# Designing a nanobody against a Cystobacterineae endonuclease-like protein

The target is an endonuclease-like protein from Cystobacterineae, possibly a single domain of it.

Target sequence: MLSNEVVEAVYDKCDGKCRYCGKKLSFSNYGLYGARGSWQIDYSRSRMNGGTNHMNNLFPACIPCNQEKGGRNGKSYIQARRAQNQHVPTPEKPCLWEWLFG

Starting nanobody (VHH): QVQLQESGGGLVQAGGSLRLSCAASGSVSSIRAMGWYRQAPGKQRELLASIIRSVPMEYADSVKDRFTISRDNAKNTVYLQINSLKPEDTAVYYCNSARYGSGGGPEEYWGQGTQVTVSS

Predicted complex (target, then binder):
């Protein structure tokens, strides 16, 4: 189970927004299925595929995006959404980590 | 506005240790990420370690077994413990912080740097 400090850091990593759709997330609704702004910590590389609990692999995602992504790699999911001309925000810069260190 | 002030550098013998500090002041509640970089003369600035809140995010491979980043939440101060120092660690060490700007893009702040010199 990830610590509260890790959950807070992951939320801040993308300014409290979903990595994939940019929708604003409610911090207190972490893991609360059906709640407005509910969200989960997404493993960009899934645990099955060797993903770790290291911060560079953890991103905030709204529950609908996390469910649609499933076990796919996060970057592959972004590419798939774009290829399907879905409502994906054009800039991928809501995540500070990807701006400063990418 | 955020101001960053590094301290704790100096001259040390190889094998020694230093603790670098970076105190943030000003509009510090909006800071999301902080990090340490270094730059030796004639070389590119190198990211050493980064942290979000109190959780370390990344270490450079060259230092991951010797350097530790940490943050004191109450003091708005980030630290870099640098152990087992080698002459090739000689550089100016810089603190950096980042937040989201009003336009949604990053705003970075840099300290003036602290010199670390490792003698053999």
């Amino acid at each position: 189970m990830l610590s509260n400090e890790v959950v807070e850091a992951v939320y801040d990593k993308c300014d409290g927004k979903c990595r994939y759709c940019g929708k604003k997330l409610s911090f207190s609704n972490y893991g609360l299925y059906g709640a407005r702004g509910s969200w989960q910590i997404d493993y960009s590389r899934s645990r099955m595929n060797g993903g770790t609990n290291h911060m560079n692999n953890l991103f905030p995602a709204c529950i609908p995006c996390n469910q649609e992504k499933g076990g796919r790699n996060g970057k592959s999911y972004i590419q798939a959404r774009r290829a399907q001309n879905q409502h994906v925000p054009t800039p991928e810069k809501p995540c500070l980590w990807e701006w400063l260190f990418g | 506005q955020v101001q960053l002030q590094e301290s704790g550098g100096g001259l040390v013998q190889a094998g020694g240790s230093l603790r670098l500090s970076c105190a943030a002041s000003g509009s510090v509640s909006s800071i999301r990420a902080m990090g340490w970089y270094r730059q030796a003369p004639g070389k590119q600035r190198e990211l050493l370690a980064s942290i979000i809140r109190s959780v370390p995010m990344e270490y450079a491979d060259s230092v991951k077994d010797r350097f530790t980043i940490s943050r004191d939440n109450a003091k708005n101060t980030v630290y870099l413990q640098i152990n087992s120092l080698k002459p090739e660690d000689t550089a100016v060490y810089y603190c950096n912080s980042a937040r989201y700007g009003s336009g949604g893009g990053p705003e970075e702040y840099w300290g003036q740097g602290t010199q670390v010199t490792v003698s053999s």

The target's site combines a largely charged stretch (E5, E8, A9, D12, K13 and loop residues D15 and K17), the helical pair M55 and N56, and a hydrophobic helix bearing L96, W97, W99, L100 and F101.

All structures and binding effects here are model predictions, not experimental findings. Numbering is sequential along each chain rather than by an antibody scheme. Residues belong to the binder unless marked as the target's. Each variant is compared with the parent sequence, the best design so far.

## CDR2 and CDR3 contacts

Problem: What does S50H/I52V do in CDR2?

Solution: The variant ranks lower. In the parent sequence, S50 rests against target F101 and I52 against target A9 and K13. One grows and the other shrinks, but without a reliable pose the cause is unclear.

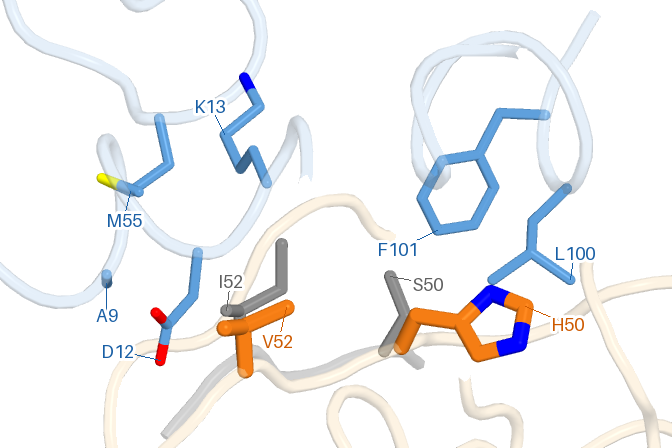
S50H/I52V near target A9, K13 and F101, with old side chains gray, new ones orange and target residues blue. These views use one predicted model apiece and draw its polar contacts as dashes; only those that persist from model to model count as bonds in the text.

Problem: How does R53Y/E108L fare?

Solution: It falls far behind in the prediction. R53 forms salt bridges with target E8 and D12, and E108 touches target L100. The variant cannot be placed confidently, though tyrosine lacks the charge those bridges require.

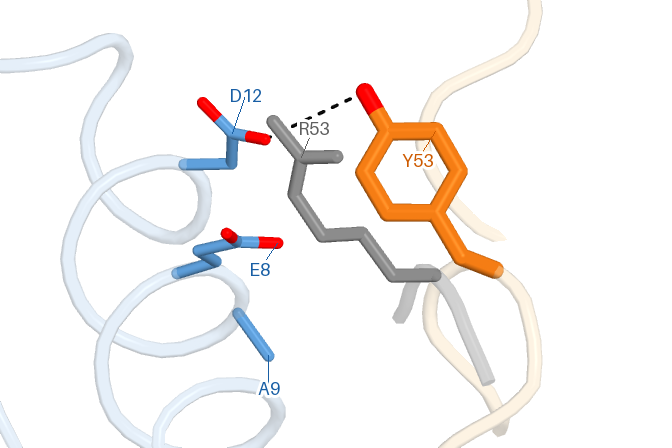
R53Y beside target E8, A9 and D12.

Problem: What follows from S50R/Y100T?

Solution: Affinity is expected to drop, and the pose is uncertain. Arginine may crowd target F101, while threonine is probably too short to replace Y100's hydrogen bonds to the backbone of target K13, P94 and L96.

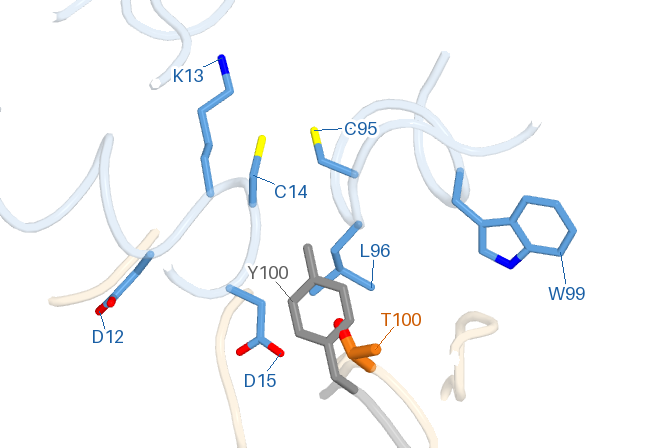
Y100T near target K13, D15 and L96.

## CDR1, CDR3 and the hydrophobic helix

Problem: What happens with A33P/R99H, in CDR1 and CDR3?

Solution: The variant ranks far higher and becomes the parent sequence. A33 only grazes target L96 and L100, whereas P33 packs against both, plus target W97 and F101. Position 99 stays marginal. Framework Y37 reaches target F101 and S50 hydrogen-bonds to target W97, although R53's bridge to target E8 and two Y100 hydrogen bonds disappear. Proline's rigid, nonpolar ring plausibly suits this helix, but neither edit is tested alone.

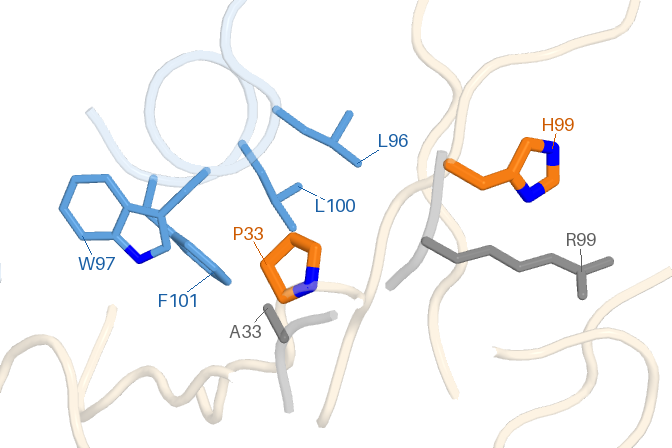
A33P/R99H beside target L96, W97, L100 and F101.

Problem: How does M34W/E108Q compare?

Solution: It comes out ahead in the prediction, and both edits carry forward. Position 34 still only brushes target F101, and Q108 keeps glutamate's contacts with target W99 and L100. Elsewhere, R32 gains a salt bridge to target D12. Shedding a charge beside nonpolar residues may also help.

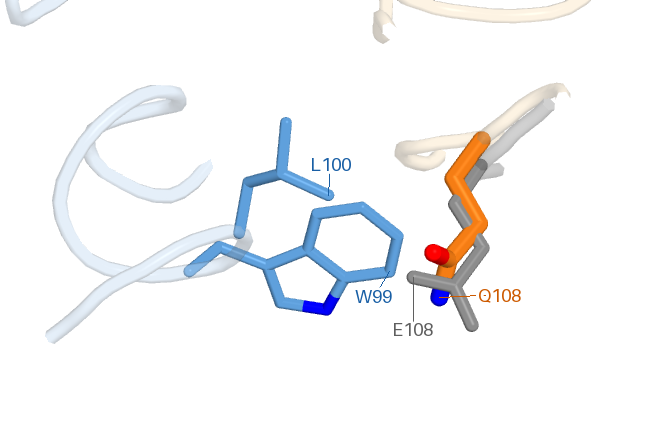
E108Q beside target W99 and L100.

Problem: What is the effect of E58N/H99Y?

Solution: It ranks lower. E58's packing on target W97 fades to a light touch with asparagine, and Y99, like histidine, hardly meets target L96. These small shifts do not establish a cause.

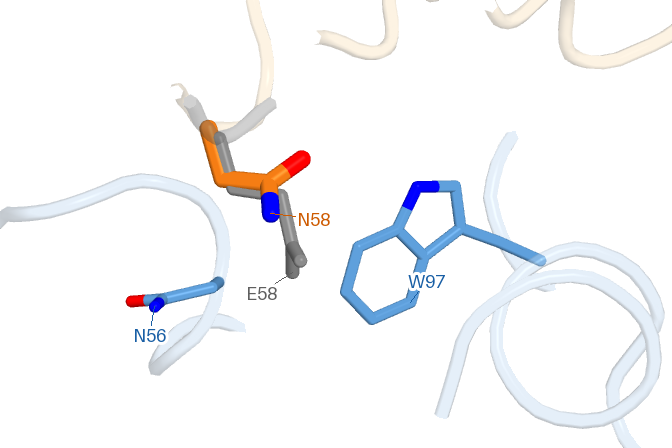
E58N near target N56 and W97.

Problem: Where does P33A/N96K land?

Solution: It is expected to reduce affinity sharply. A33 touches target F101 but gives up proline's contacts with target L96, W97 and L100. K96 trades packing on target L100 for a hydrogen bond to its backbone and contact with target F101. R32's bridges to target D12 and D15 and the S50 hydrogen bond vanish. This fits a role for proline, though lysine may share responsibility.

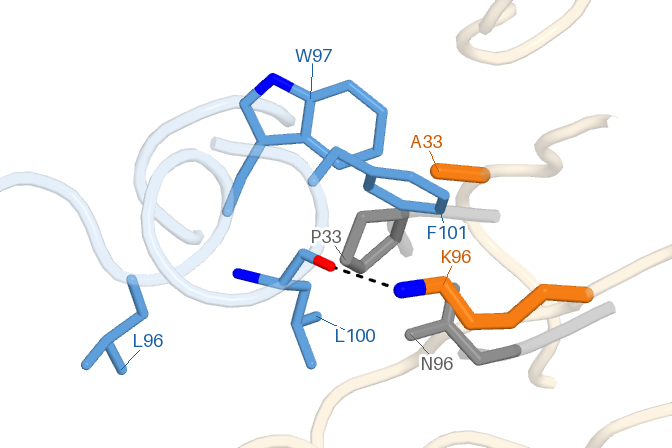
P33A/N96K beside target L96, W97, L100 and F101.

## The rim and center of the interface

Problem: What does E58N/Y100M do?

Solution: It ranks higher and becomes the parent sequence. N58 again makes only faint contact. M100 stays on target D15 but drops tyrosine's contacts with target K93, P94 and L96, and R32 now packs on target L96. Both E58N variants share a parent, so their difference lies at positions 99 and 100. Flexible methionine may leave R32 more room.

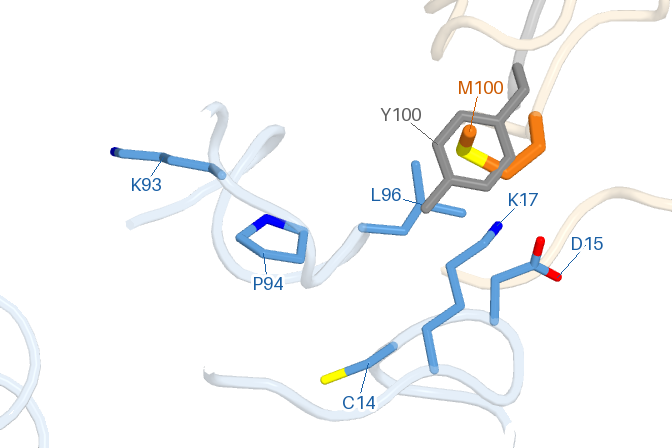
Y100M near target D15, K93, P94 and L96.

Problem: How do the CDR2 leucines of I52L/M57L fare?

Solution: They come out far behind in the prediction. L52 loses target W97, L57 loses target K13 and the backbone hydrogen bond with target N56, and both R32 salt bridges break. Side-chain shape seems to matter here, beyond hydrophobicity.

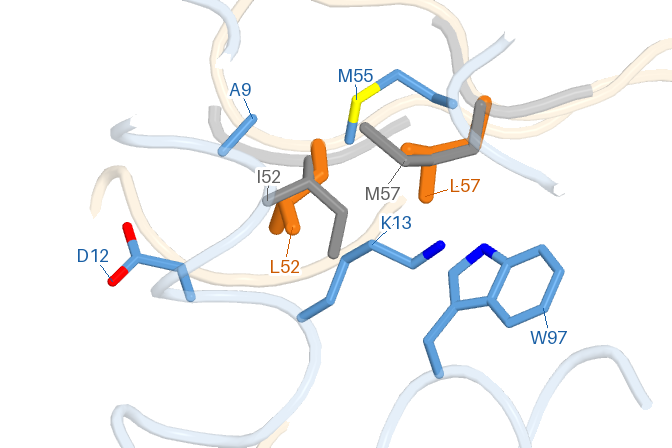
I52L/M57L among target A9, D12, K13, M55 and W97.

Problem: What comes of the aromatic pair S50F/Q108Y?

Solution: The variant ranks far lower, with no dependable pose. Phenylalanine cannot make S50's hydrogen bond to target W97 and may be too bulky. Tyrosine's effect at Q108's place, beside target W99 and L100, is unknown.

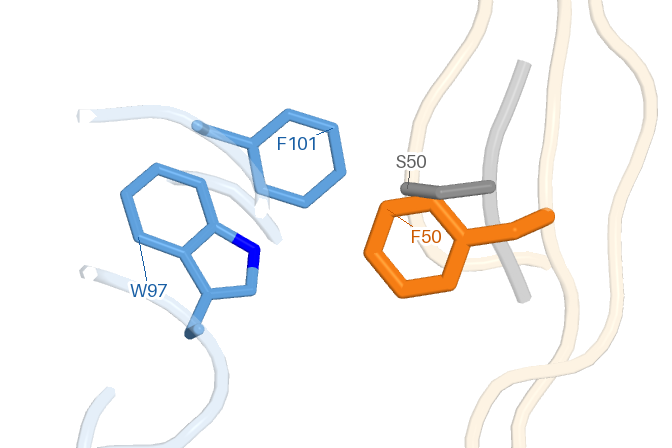
S50F beside target W97 and F101.

Problem: What does R32N/S97W change?

Solution: Predicted affinity falls steeply. Short, neutral N32 loses the bridges to target D12 and D15 and scarcely reaches target L96. The new tryptophan finds no stable contact, where serine grazed target L100. P33 and S50 also lose their interactions with target W97.

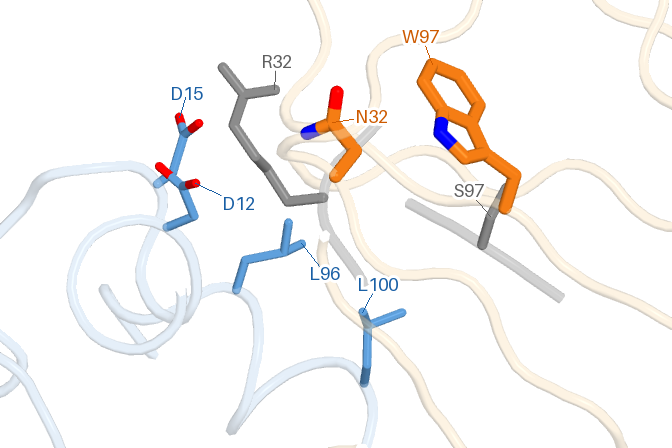
R32N/S97W near target D12, D15, L96 and L100.

Problem: How does I52L/Q108A compare?

Solution: It ranks far lower. L52 keeps isoleucine's partners this time, but the hydrogen bonds from S50 to target W97 and M57 to target N56 are lost. A108 retains target W99 and loses target L100, probably because it is too short.

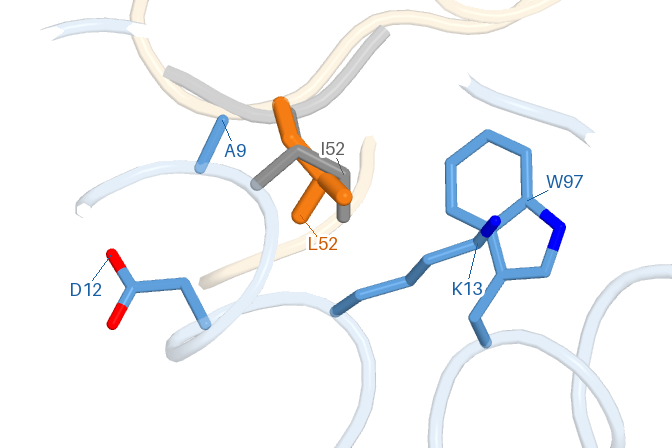
I52L beside target A9, D12, K13 and W97.

Problem: What happens with R53K/M57Y?

Solution: A large loss of affinity is predicted. K53 bridges to target D12 alone, whereas the parent's R53 also reaches target E8. Y57 hydrogen-bonds to target K13 and G102 and reaches target F101, but loses the backbone bond with target N56. R32 leaves target D12 and Y37 leaves target F101, so the new contacts seem to come at the expense of established ones.

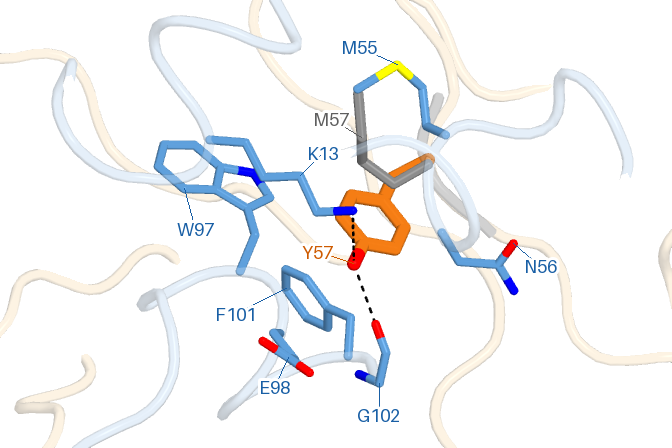
M57Y among target K13, M55, N56, W97, F101 and G102.

## The loops and their flanks

Problem: What is the result of P56L/E107L?

Solution: The variant finishes far behind in the prediction. P56 merely brushes target M55, while L56 packs on target K13, M55 and W97. L107 loses glutamate's slight contact with target W99. The S50 hydrogen bond and Y37 packing disappear, perhaps because removing proline reshapes CDR2.

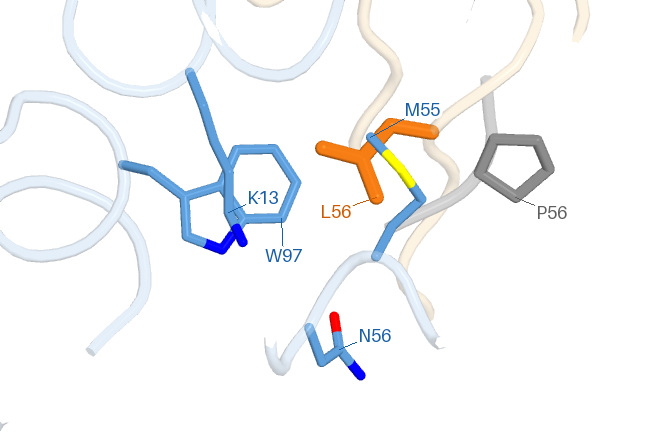
P56L near target K13, M55 and W97.

Problem: How does R32Y/M57E fare?

Solution: It is expected to reduce affinity greatly. E57 keeps methionine's contacts and adds a salt bridge to target K13 and a hydrogen bond to target W97. Y32, however, has no lasting contact, forfeiting both of arginine's bridges, and P33 and S50 lose their hold on target W97. The new charge pair apparently cannot compensate.

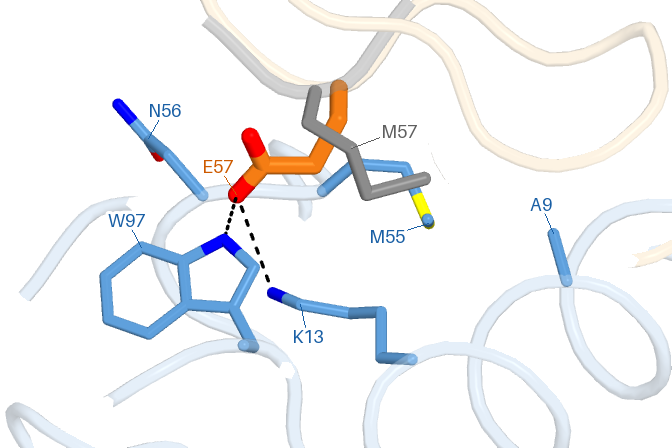
M57E among target K13, M55, N56 and W97.

Problem: What does S54G/A98Y do?

Solution: It ranks far lower and yields no trustworthy pose. Glycine lacks the hydroxyl with which S54 can hydrogen-bond to target E5. Tyrosine may not fit where A98 nestles against target L96 and L100.

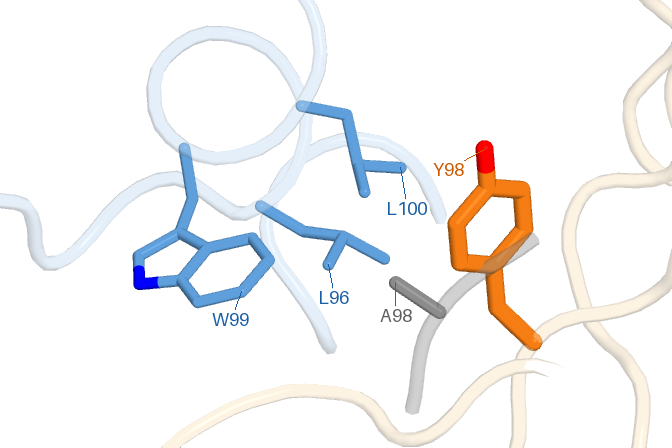
A98Y beside target L96, W99 and L100.

Problem: What follows from the CDR3 charges of S97D/Q108R?

Solution: The prediction puts this variant far behind. D97 loses serine's faint touch on target L100. R108 keeps target W99 but swaps packing on target L100 for a hydrogen bond to its backbone. R32, Y37 and S50 all lose contacts with the hydrophobic helix, which may accommodate these charges poorly.

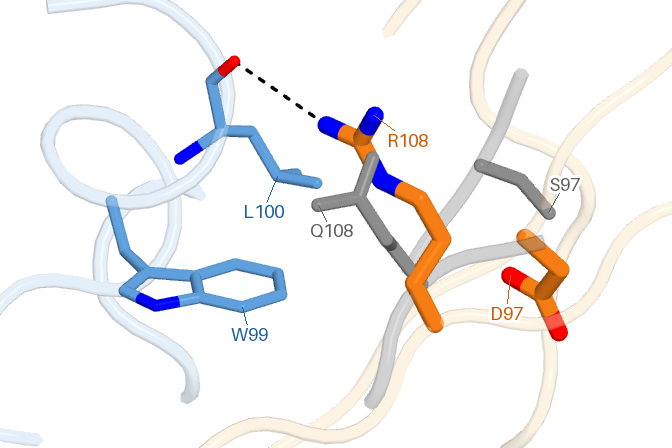
S97D/Q108R near target W99 and L100.

Problem: Where does G35Y/I52F rank?

Solution: It ranks far lower, and its pose is unresolved. G35 lies just within reach of target F101, and I52 fits among target A9, D12, K13 and W97. Either new ring could overfill its space.

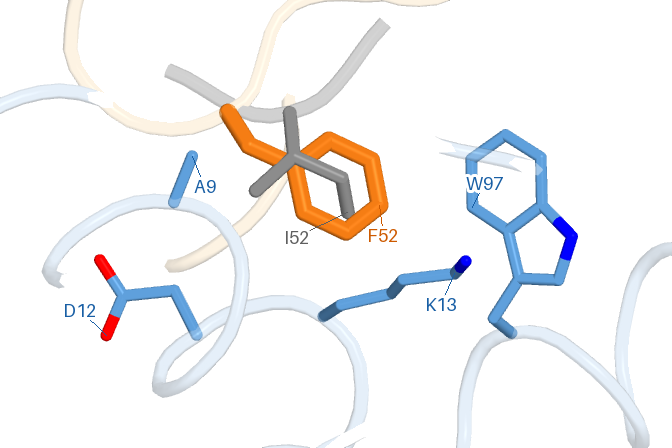
I52F among target A9, D12, K13 and W97.

## The assembled interface

The best design carries A33P/M34W/E58N/R99H/Y100M/E108Q. It ranks far higher than the start, and its interface is predicted with confidence.

Final sequence: QVQLQESGGGLVQAGGSLRLSCAASGSVSSIRPWGWYRQAPGKQRELLASIIRSVPMNYADSVKDRFTISRDNAKNTVYLQINSLKPEDTAVYYCNSAHMGSGGGPEQYWGQGTQVTVSS

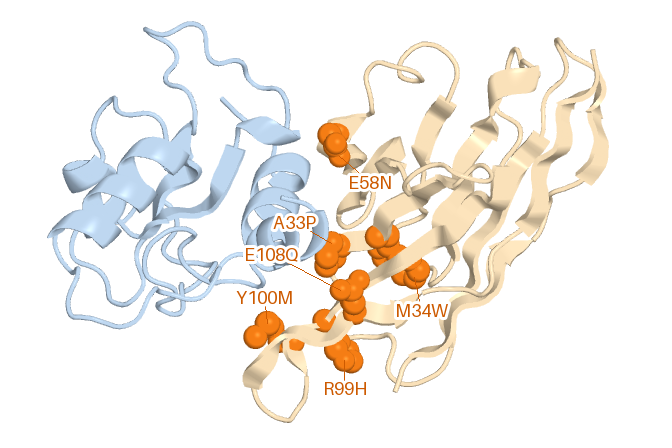
The final complex, with the target pale blue, the binder pale orange and side chains that differ from the start as orange spheres.

## What this target wants from a binder

Because edits come in pairs, preferences at single positions remain inferences.

At the target's acidic patch, the predictions favor arginines: R32 for target D12 and D15, and R53 for target E8 and D12. S54 adds a hydrogen bond to target E5, and flexible M100 rests on target D15.

At the hydrophobic helix, they favor compact side chains: P33 against target L96, W97 and L100, A98 against target L96 and L100, and S50 hydrogen-bonded to target W97. Y37 and L47 cover target F101, while P106, neutral Q108 and N96 line target W99 and L100. Between these regions, nonpolar I52, V55 and M57 cover target A9, K13, M55 and W97.

The predictions disfavor variants that put bulk at positions 35, 50 or 98, replace I52, M57 or either interface arginine, remove P33 or P56, or add charge at 96, 97 or 108. Extra local contacts repeatedly fail to help when R32's salt bridges or the S50 hydrogen bond are lost.